# Substitutions in a nanobody designed against ribosomal protein uL23

A phenylalanine near the C terminus of large ribosomal subunit protein uL23, from a Chloroflexota bacterium, was the most distinctive residue of the site examined here. Its ring lay against several hydrophobic side chains of a designed 121-residue nanobody. All structures and binding effects described below came from computation rather than experiment.

Target sequence: MSRSAAEVILGPVISEKSYAQSQLRKYTFRVAPDASKPEIARAIEEHYEAQGVKVESVNTLHVRGKDKRLGMRGAPGRTKNWKKAVVTLAEGQNLPDLFGSL

Starting nanobody sequence: QVQLQESGGGLVQAGGSLRLSCAASGRDLSDYIFGWFRQAPGTEREFVAAIFWSSGRTYYADSVKGRFTISIDKAKNTVYLQMNSLKPEDTAVYYCAAARDGYVSPRNRYWGQGTQVTVSS

Here is the predicted structure of the unmutated complex.
Amino acid sequence: MSRSAAEVILGPVISEKSYAQSQLRKYTFRVAPDASKPEIARAIEEHYEAQGVKVESVNTLHVRGKDKRLGMRGAPGRTKNWKKAVVTLAEGQNLPDLFGSL
Amino acid sequence: QVQLQESGGGLVQAGGSLRLSCAASGRDLSDYIFGWFRQAPGTEREFVAAIFWSSGRTYYADSVKGRFTISIDKAKNTVYLQMNSLKPEDTAVYYCAAARDGYVSPRNRYWGQGTQVTVSS
Repeated sequence: MSRSAAEVILGPVISEKSYAQSQLRKYTFRVAPDASKPEIARAIEEHYEAQGVKVESVNTLHVRGKDKRLGMRGAPGRTKNWKKAVVTLAEGQNLPDLFGSL
Repeated sequence: QVQLQESGGGLVQAGGSLRLSCAASGRDLSDYIFGWFRQAPGTEREFVAAIFWSSGRTYYADSVKGRFTISIDKAKNTVYLQMNSLKPEDTAVYYCAAARDGYVSPRNRYWGQGTQVTVSS
């Protein structure tokens, strides 16, 4: 059972590091925690079909939740763990400006 | 959460200058990226400039490079857009936006209500 690209690619990760990596055709996304590299690649190509992108590689990593005080009173807690994917596009391909998807 | 209020829009002649302000309120502003976007009638909203609050690093759309400068006054929690050498093509509603550095979702991105900039020839 396949799922939609929107269920796999949850949203962009926009930071100084991810923006710098975009200059090297590397784009960073939060993805479904159970998504495989082939599934992520297909989802990106489907999501950006209008741009005709081809994924060269996908690297994933687990991002550990942070210890934080949550809520108004700052009760102890931890933010959720999540999965990050760095997707490298084939040479000569780029995605639209990261801020444009705001 | 973050609240944004733009000001400083108005009518200006081509070649003139205008400075937009975006007053930000909220907690942990240092975790946010701030930006300016604009939308002219009948067009899609387009990116103008962005600044990372904590580092001060800036980014610009090609159409405004060399003419516009984004900056932050951290003491006033205010983001500025200095617009010089204005052209009629710069006419639009300008929006301030903020998004949490990292994963961007509807719950961690915010928009102001916009301020009109009109450049007459």

Residues are numbered sequentially along each chain, without an antibody numbering scheme. In the starting model, nanobody Ile33, Phe37, Phe47, Ala50 and Phe52 surrounded that ring, target Phe99. CDR2 met target Glu16 and Tyr19, while CDR3 formed backbone hydrogen bonds with target Pro12 and Ile14. Each design made one substitution in the current lead, initially the starting nanobody, and was compared with it.

## Ala99→Val

Ala99→Val, in CDR3, was predicted to be tolerated. The alanine had only grazed target Leu102, whereas the larger valine rested against target Phe99. This hydrophobic contact brought no evident benefit, and the starting nanobody remained the current lead.

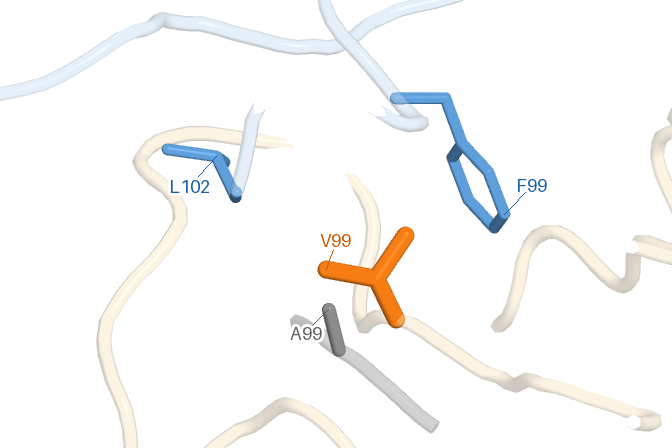
Ala99→Val is shown near target Phe99 and Leu102, with the old side chain in gray, the new one in orange and target residues in blue. Only one of the repeated predictions is pictured each time, with dashes for its possible hydrogen bonds; the text goes by what most predictions agree on, which may be fewer bonds.

## Ile33→Pro

The predicted effect of Ile33→Pro, in CDR1, was negative. Isoleucine had contacted both Ile14 and Phe99 of the target, but the proline design could not be placed reliably. Proline has less reach and no backbone NH, so it may have disturbed both the packing and the loop. Ile33 was kept.

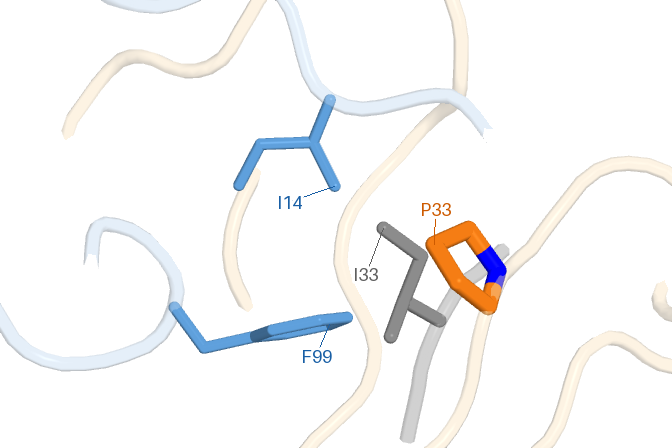
Ile33→Pro is shown with target Ile14 and Phe99.

## Gly102→Ile

Gly102→Ile, in CDR3, was predicted to be damaging. The glycine backbone had been hydrogen-bonded to that of target Ile14, and with isoleucine no dependable binding geometry emerged. A branched side chain may have been hard to fit where the backbones approached so closely. The substitution was discarded.

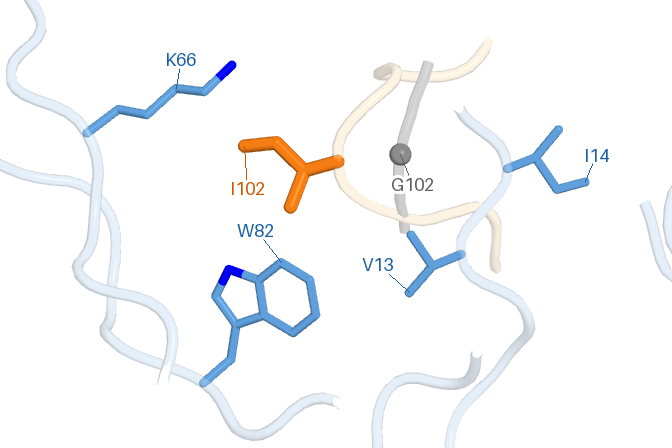
Gly102→Ile is shown with target Val13, Ile14, Lys66 and Trp82.

## Gly102→Ala

Gly102→Ala also had a negative predicted effect and was dropped. The modelled complex was again too uncertain to show whether the bond to target Ile14 survived. Since alanine adds only a methyl group, the position probably needed either the small size of glycine or its backbone freedom.

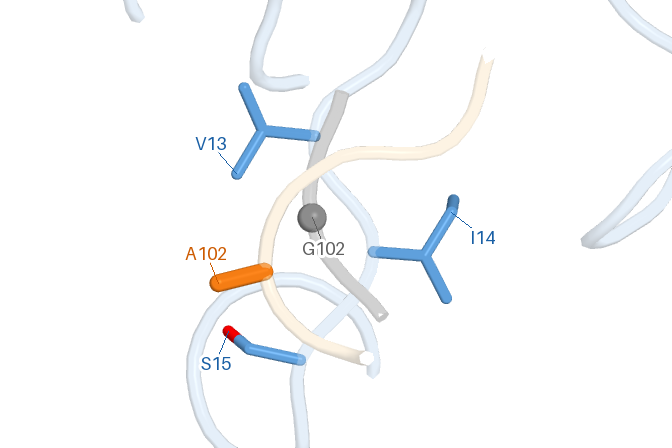
Gly102→Ala is shown with target Val13, Ile14 and Ser15.

## Tyr103→Asp

In CDR3, Tyr103→Asp was predicted to be tolerated. Tyrosine had lain against target Leu10, Gly11 and Arg30 and hydrogen-bonded to the Leu10 backbone, whereas aspartate merely brushed target Ile14.

The nanobody also shifted on the target. Its Ile33, Ala97 and Ala99 gained contacts with target Ser15, Phe99 and Ile14, respectively, while its Phe47 and Ala50 left target Phe99 and its Val104 stopped packing against target Ile14. The gains may have offset the losses, and the aromatic ring appeared dispensable. The current lead was unchanged.

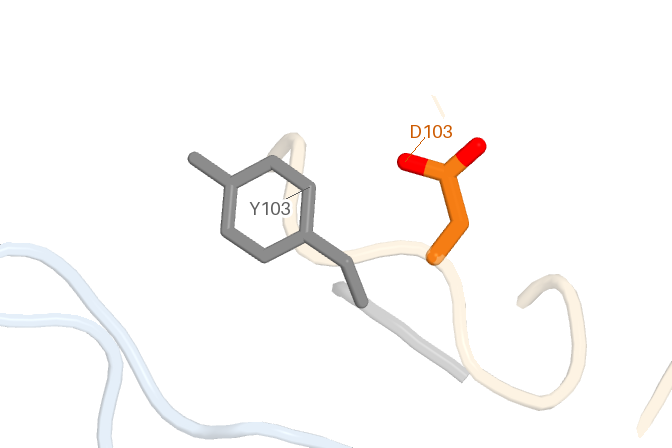
Tyr103→Asp is shown with the old binder laid onto the new pose, and no target residue is close enough to be drawn.

## Arg57→Lys

Arg57→Lys, in CDR2, made essentially no predicted difference and was not adopted. Both side chains are positively charged, and both made only marginal contact with target Glu16. Elsewhere, nanobody Tyr103 lost its packing against target Leu10 at no apparent cost.

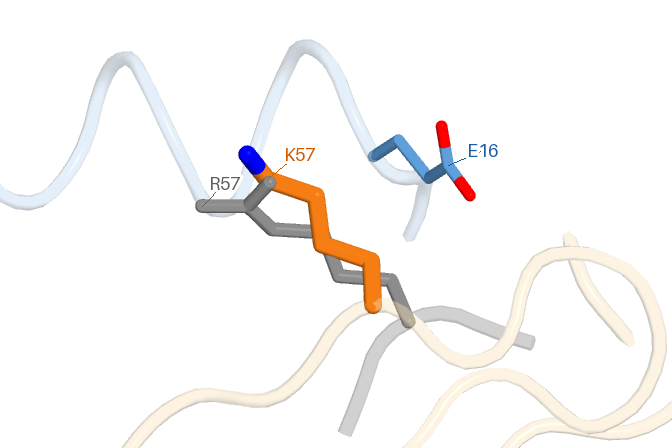
Arg57→Lys is shown with target Glu16.

## Tyr103→Pro

Tyr103→Pro was predicted to be advantageous. Proline gave up the tyrosine's contacts with target Leu10 and Gly11, stayed against target Arg30 and reached target Trp82. Nanobody Ile33 and Ala50 also gained contact with target Tyr19, and nanobody Ala97 replaced Phe47 and Ala50 against target Phe99.

Proline rings often pack well against aromatic side chains. Their restricted backbone may also have steadied CDR3 here, between the hydrogen-bonding residues Gly102 and Val104. This design became the current lead.

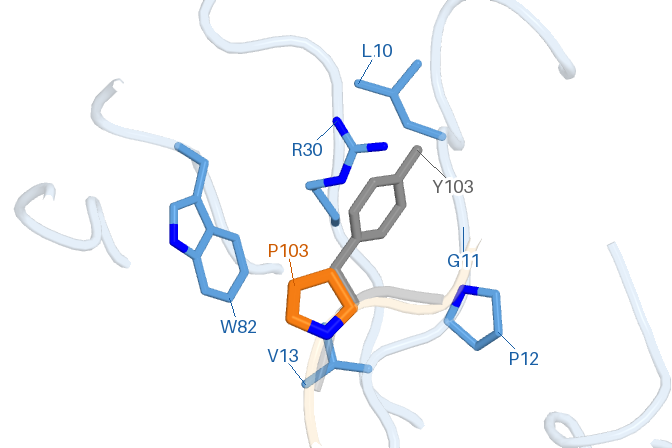
Tyr103→Pro is shown with target Leu10, Gly11, Pro12, Val13, Arg30 and Trp82.

## Ala99→Val with Pro103

On the new background, Ala99→Val was predicted to be tolerated. Alanine already touched target Phe99, and valine extended the contact to target Ile14. Nanobody Arg57 formed a salt bridge with target Glu16 and nanobody Ala50 returned to target Phe99, but Ile33 and Ala50 both withdrew from target Tyr19. The exchange seemed to balance out, and alanine was retained.

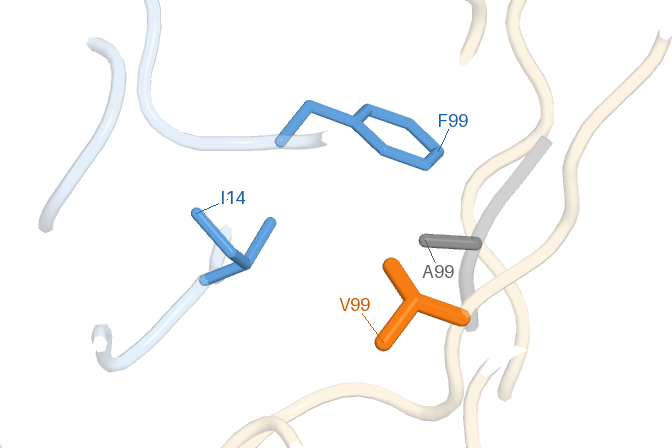
Ala99→Val is shown with target Ile14 and Phe99.

## Asp101→Leu

The predicted effect of Asp101→Leu, in CDR3, was strongly positive. Aspartate had rested against target Ser15, whereas leucine packed against target Ile14. The only loss elsewhere was the contact between nanobody Ala50 and target Tyr19.

A carboxylate is costly to shield from water without a compensating partner, while leucine can cover a neighbouring hydrocarbon side chain favorably. Better burial of target Ile14 was therefore a likely source of the gain. The design, carrying Leu101 and Pro103, became the current lead.

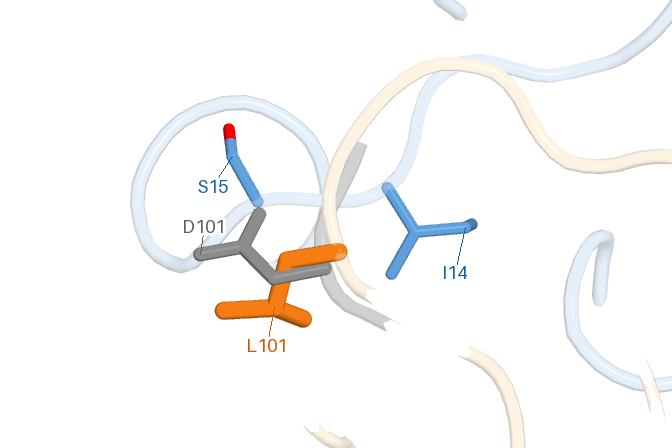
Asp101→Leu is shown with target Ile14 and Ser15.

## Ala99→Val with Leu101 and Pro103

With Leu101 present, Ala99→Val was neutral in the prediction. Either residue packed against target Phe99. Nanobody Tyr59 gained a contact with target Ala20, while nanobody Ile33 lost its contact with target Ile14. The position appeared to accept either small hydrophobic side chain, and the current lead stood.

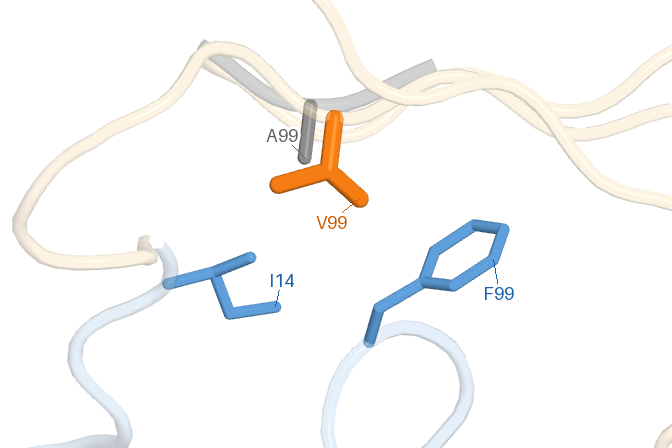
Ala99→Val is shown beside target Ile14 and Phe99.

## Tyr59→Leu

Tyr59→Leu, in CDR2, was predicted to be damaging. Tyrosine had spanned Tyr19 and Gln23 on a target helix, but leucine reached only Tyr19, which also lost its contact with nanobody Ile33. Nanobody Arg109 traded a hydrogen bond to the backbone of target Ser101 for one to Gly100. The longer, flat tyrosine probably covered the helix better, and it was kept.

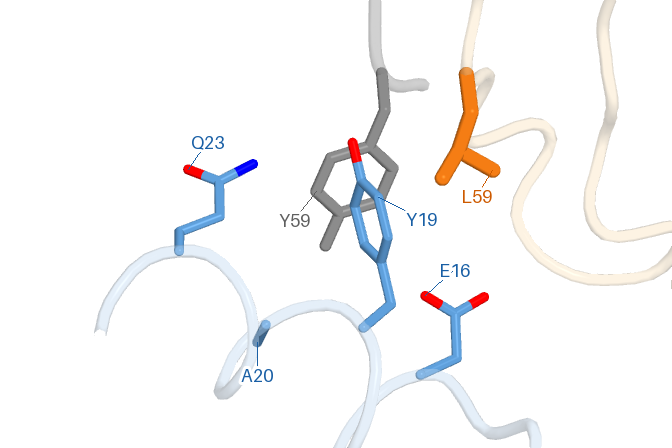
Tyr59→Leu is shown with target Glu16, Tyr19, Ala20 and Gln23.

## Pro103→Gly

For Pro103→Gly, the predicted effect was negative. Packing against target Arg30 and Trp82 gave way to a glancing contact with target Pro12. The adjacent nanobody Val104 touched target Gly11 but lost both its backbone hydrogen bond and its packing with target Pro12, and nanobody Ile33 left target Ile14. Removing the ring probably loosened the loop as well as shrinking the contact surface. Proline stayed.

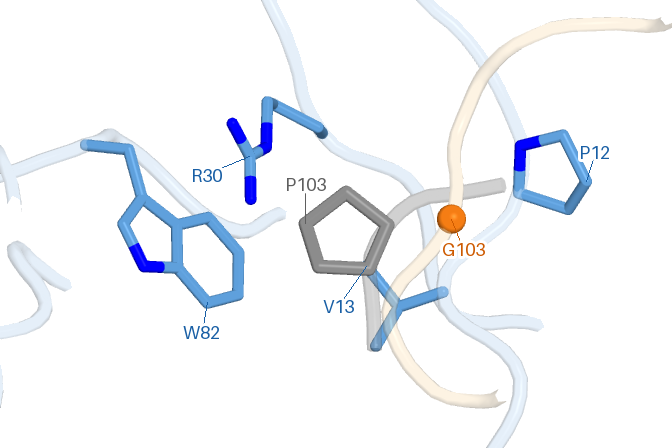
Pro103→Gly is shown with target Pro12, Val13, Arg30 and Trp82.

## Val104→Ile

Val104→Ile, in CDR3, was predicted to be tolerated. Both β-branched residues formed the backbone hydrogen bond with target Pro12 and packed against target Pro12 and Ile14. The extra carbon apparently fitted without adding anything, so valine was retained.

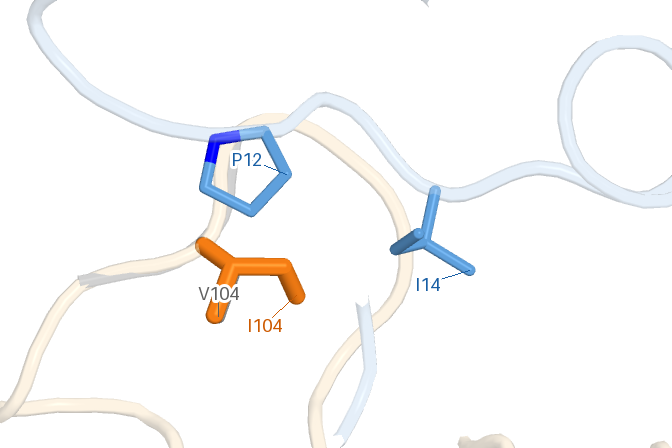
Val104→Ile is shown with target Pro12 and Ile14.

## Leu101→Gly

Leu101→Gly was predicted to be severely damaging. Leucine had packed against target Ile14, which glycine scarcely reached, and no other contacts changed. Glycine is uncharged like leucine, so the earlier gain over aspartate probably depended on the hydrophobic side chain and not simply on removing a charge. Leu101 was kept.

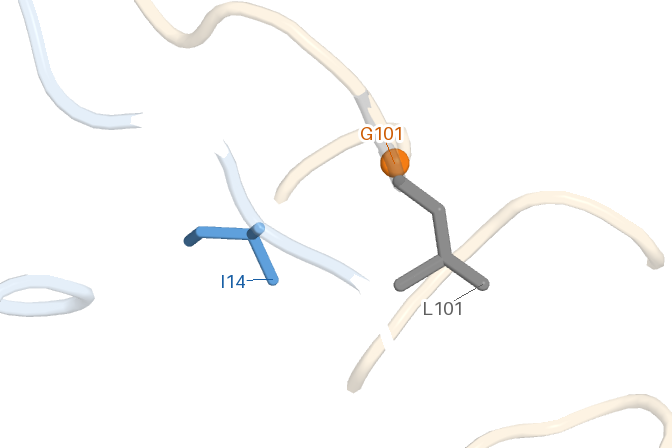
Leu101→Gly is shown with target Ile14.

## Val104→Ala

Val104→Ala had a negative predicted effect and was not carried forward. Alanine preserved the backbone bond to target Pro12 and still touched target Pro12 and Ile14, although nanobody Arg109 lost its hydrogen bond to the backbone of target Phe99. The local contacts did not explain the result. Valine and isoleucine may fill the space more completely or better support an extended backbone.

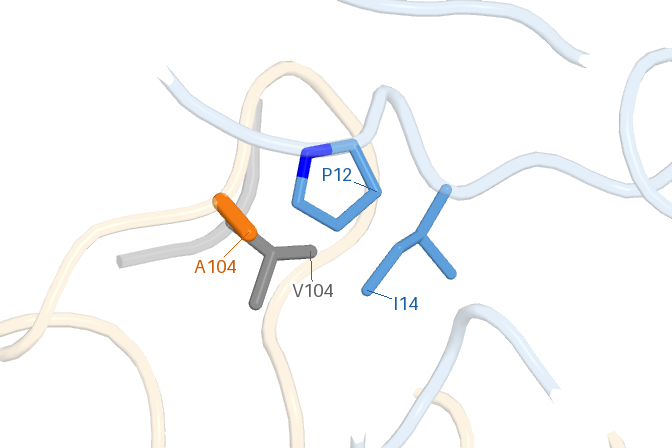
Val104→Ala is shown with target Pro12 and Ile14.

## Ile33→Phe

The prediction for Ile33→Phe was that it would be damaging. Phenylalanine touched the same target residues as isoleucine, namely Ile14, Tyr19 and Phe99, but the surroundings rearranged. Nanobody Phe37 moved from target Gly100 to Asp97, nanobody Arg109 and Trp111 gained packing against target Phe99, and nanobody Tyr59 left target Gln23.

Together with the proline result, this suggested that the position depended on the shape of isoleucine as well as its hydrophobicity. The current lead was unchanged.

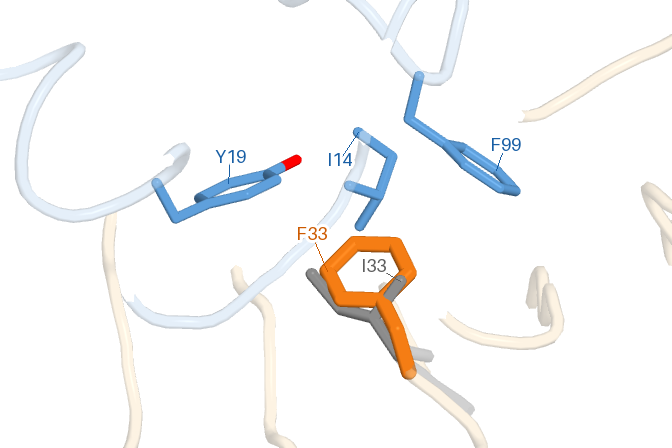
Ile33→Phe is shown with target Ile14, Tyr19 and Phe99.

## Gly35→Lys

At the end of CDR1, the predicted effect of Gly35→Lys was negative. Glycine had made little contact with target Phe99, whereas lysine hydrogen-bonded to that residue's backbone and to target Tyr19. However, nanobody Ile33, Phe37 and Ala97 all lost their packing against the target Phe99 ring. The long, charged side chain probably intruded on a hydrophobic pocket, at a cost the new bonds could not repay. Glycine was retained.

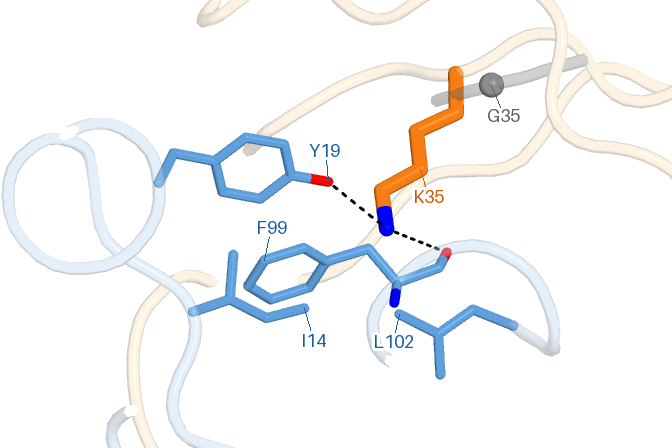
Gly35→Lys is shown with target Ile14, Tyr19, Phe99 and Leu102.

## Gly102→Gln

Gly102→Gln was predicted to be highly damaging and was discarded. Glutamine kept the backbone bond to target Ile14 and added contact with target Ser15, and nanobody Arg109 gained packing against target Leu102. Nanobody Pro103, however, separated from target Arg30 and Trp82, as did nanobody Ile33 from target Ile14. In line with the isoleucine and alanine results, a side chain here seemed to prevent CDR3 from seating closely.

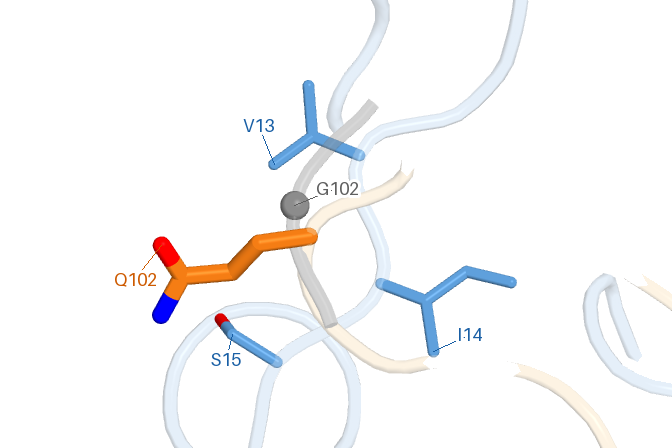
Gly102→Gln is shown with target Val13, Ile14 and Ser15.

## Final design and preferences of the site

The best design overall combined Tyr103→Pro and Asp101→Leu. Its predicted binding was much better than that of the starting nanobody, although the modelled interface carried only moderate confidence.

Final nanobody sequence: QVQLQESGGGLVQAGGSLRLSCAASGRDLSDYIFGWFRQAPGTEREFVAAIFWSSGRTYYADSVKGRFTISIDKAKNTVYLQMNSLKPEDTAVYYCAAARLGPVSPRNRYWGQGTQVTVSS

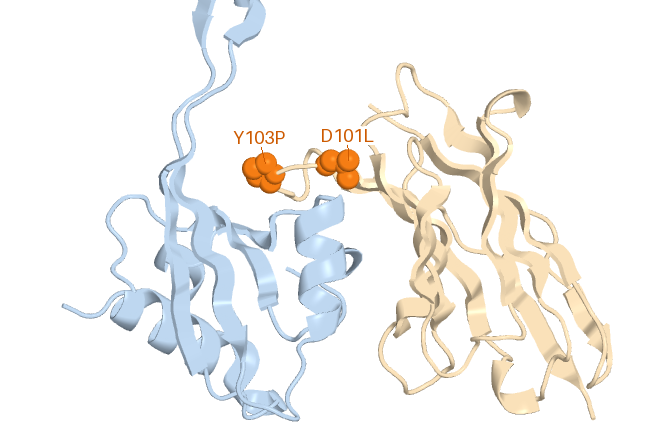
The whole final complex is shown with the target in pale blue, the binder in pale orange and the side chains that differ from the start as orange spheres.

The predictions favored close hydrophobic packing around target Ile14 and Phe99. Target Ile14 was covered by leucine at nanobody position 101, isoleucine at 33 and valine, or equally isoleucine, at 104. Target Phe99 sat among nanobody Ile33, Phe37, Ala97 and Ala99, with glycine at 35 apparently leaving it room. Valine at nanobody position 99 was acceptable but offered no gain.

Along the target stretch from Pro12 to Ile14, the models favored backbone hydrogen bonds from CDR3, with glycine at nanobody position 102 and proline at 103, the latter resting on target Arg30 and Trp82. On the target helix, they preferred nanobody Tyr59 against Tyr19 and Gln23. Nanobody Phe52 and Ser55 met target Glu16, and nanobody Arg109 bonded to the target's C-terminal backbone, although these residues were never varied.

The predictions disfavored every side chain tried at nanobody position 102, aspartate or glycine at 101, glycine at 103, smaller residues at 59 and 104, proline or phenylalanine at 33, and lysine at 35. Added hydrogen bonds or contacts were not favored when they displaced the existing packing around target Ile14 and Phe99.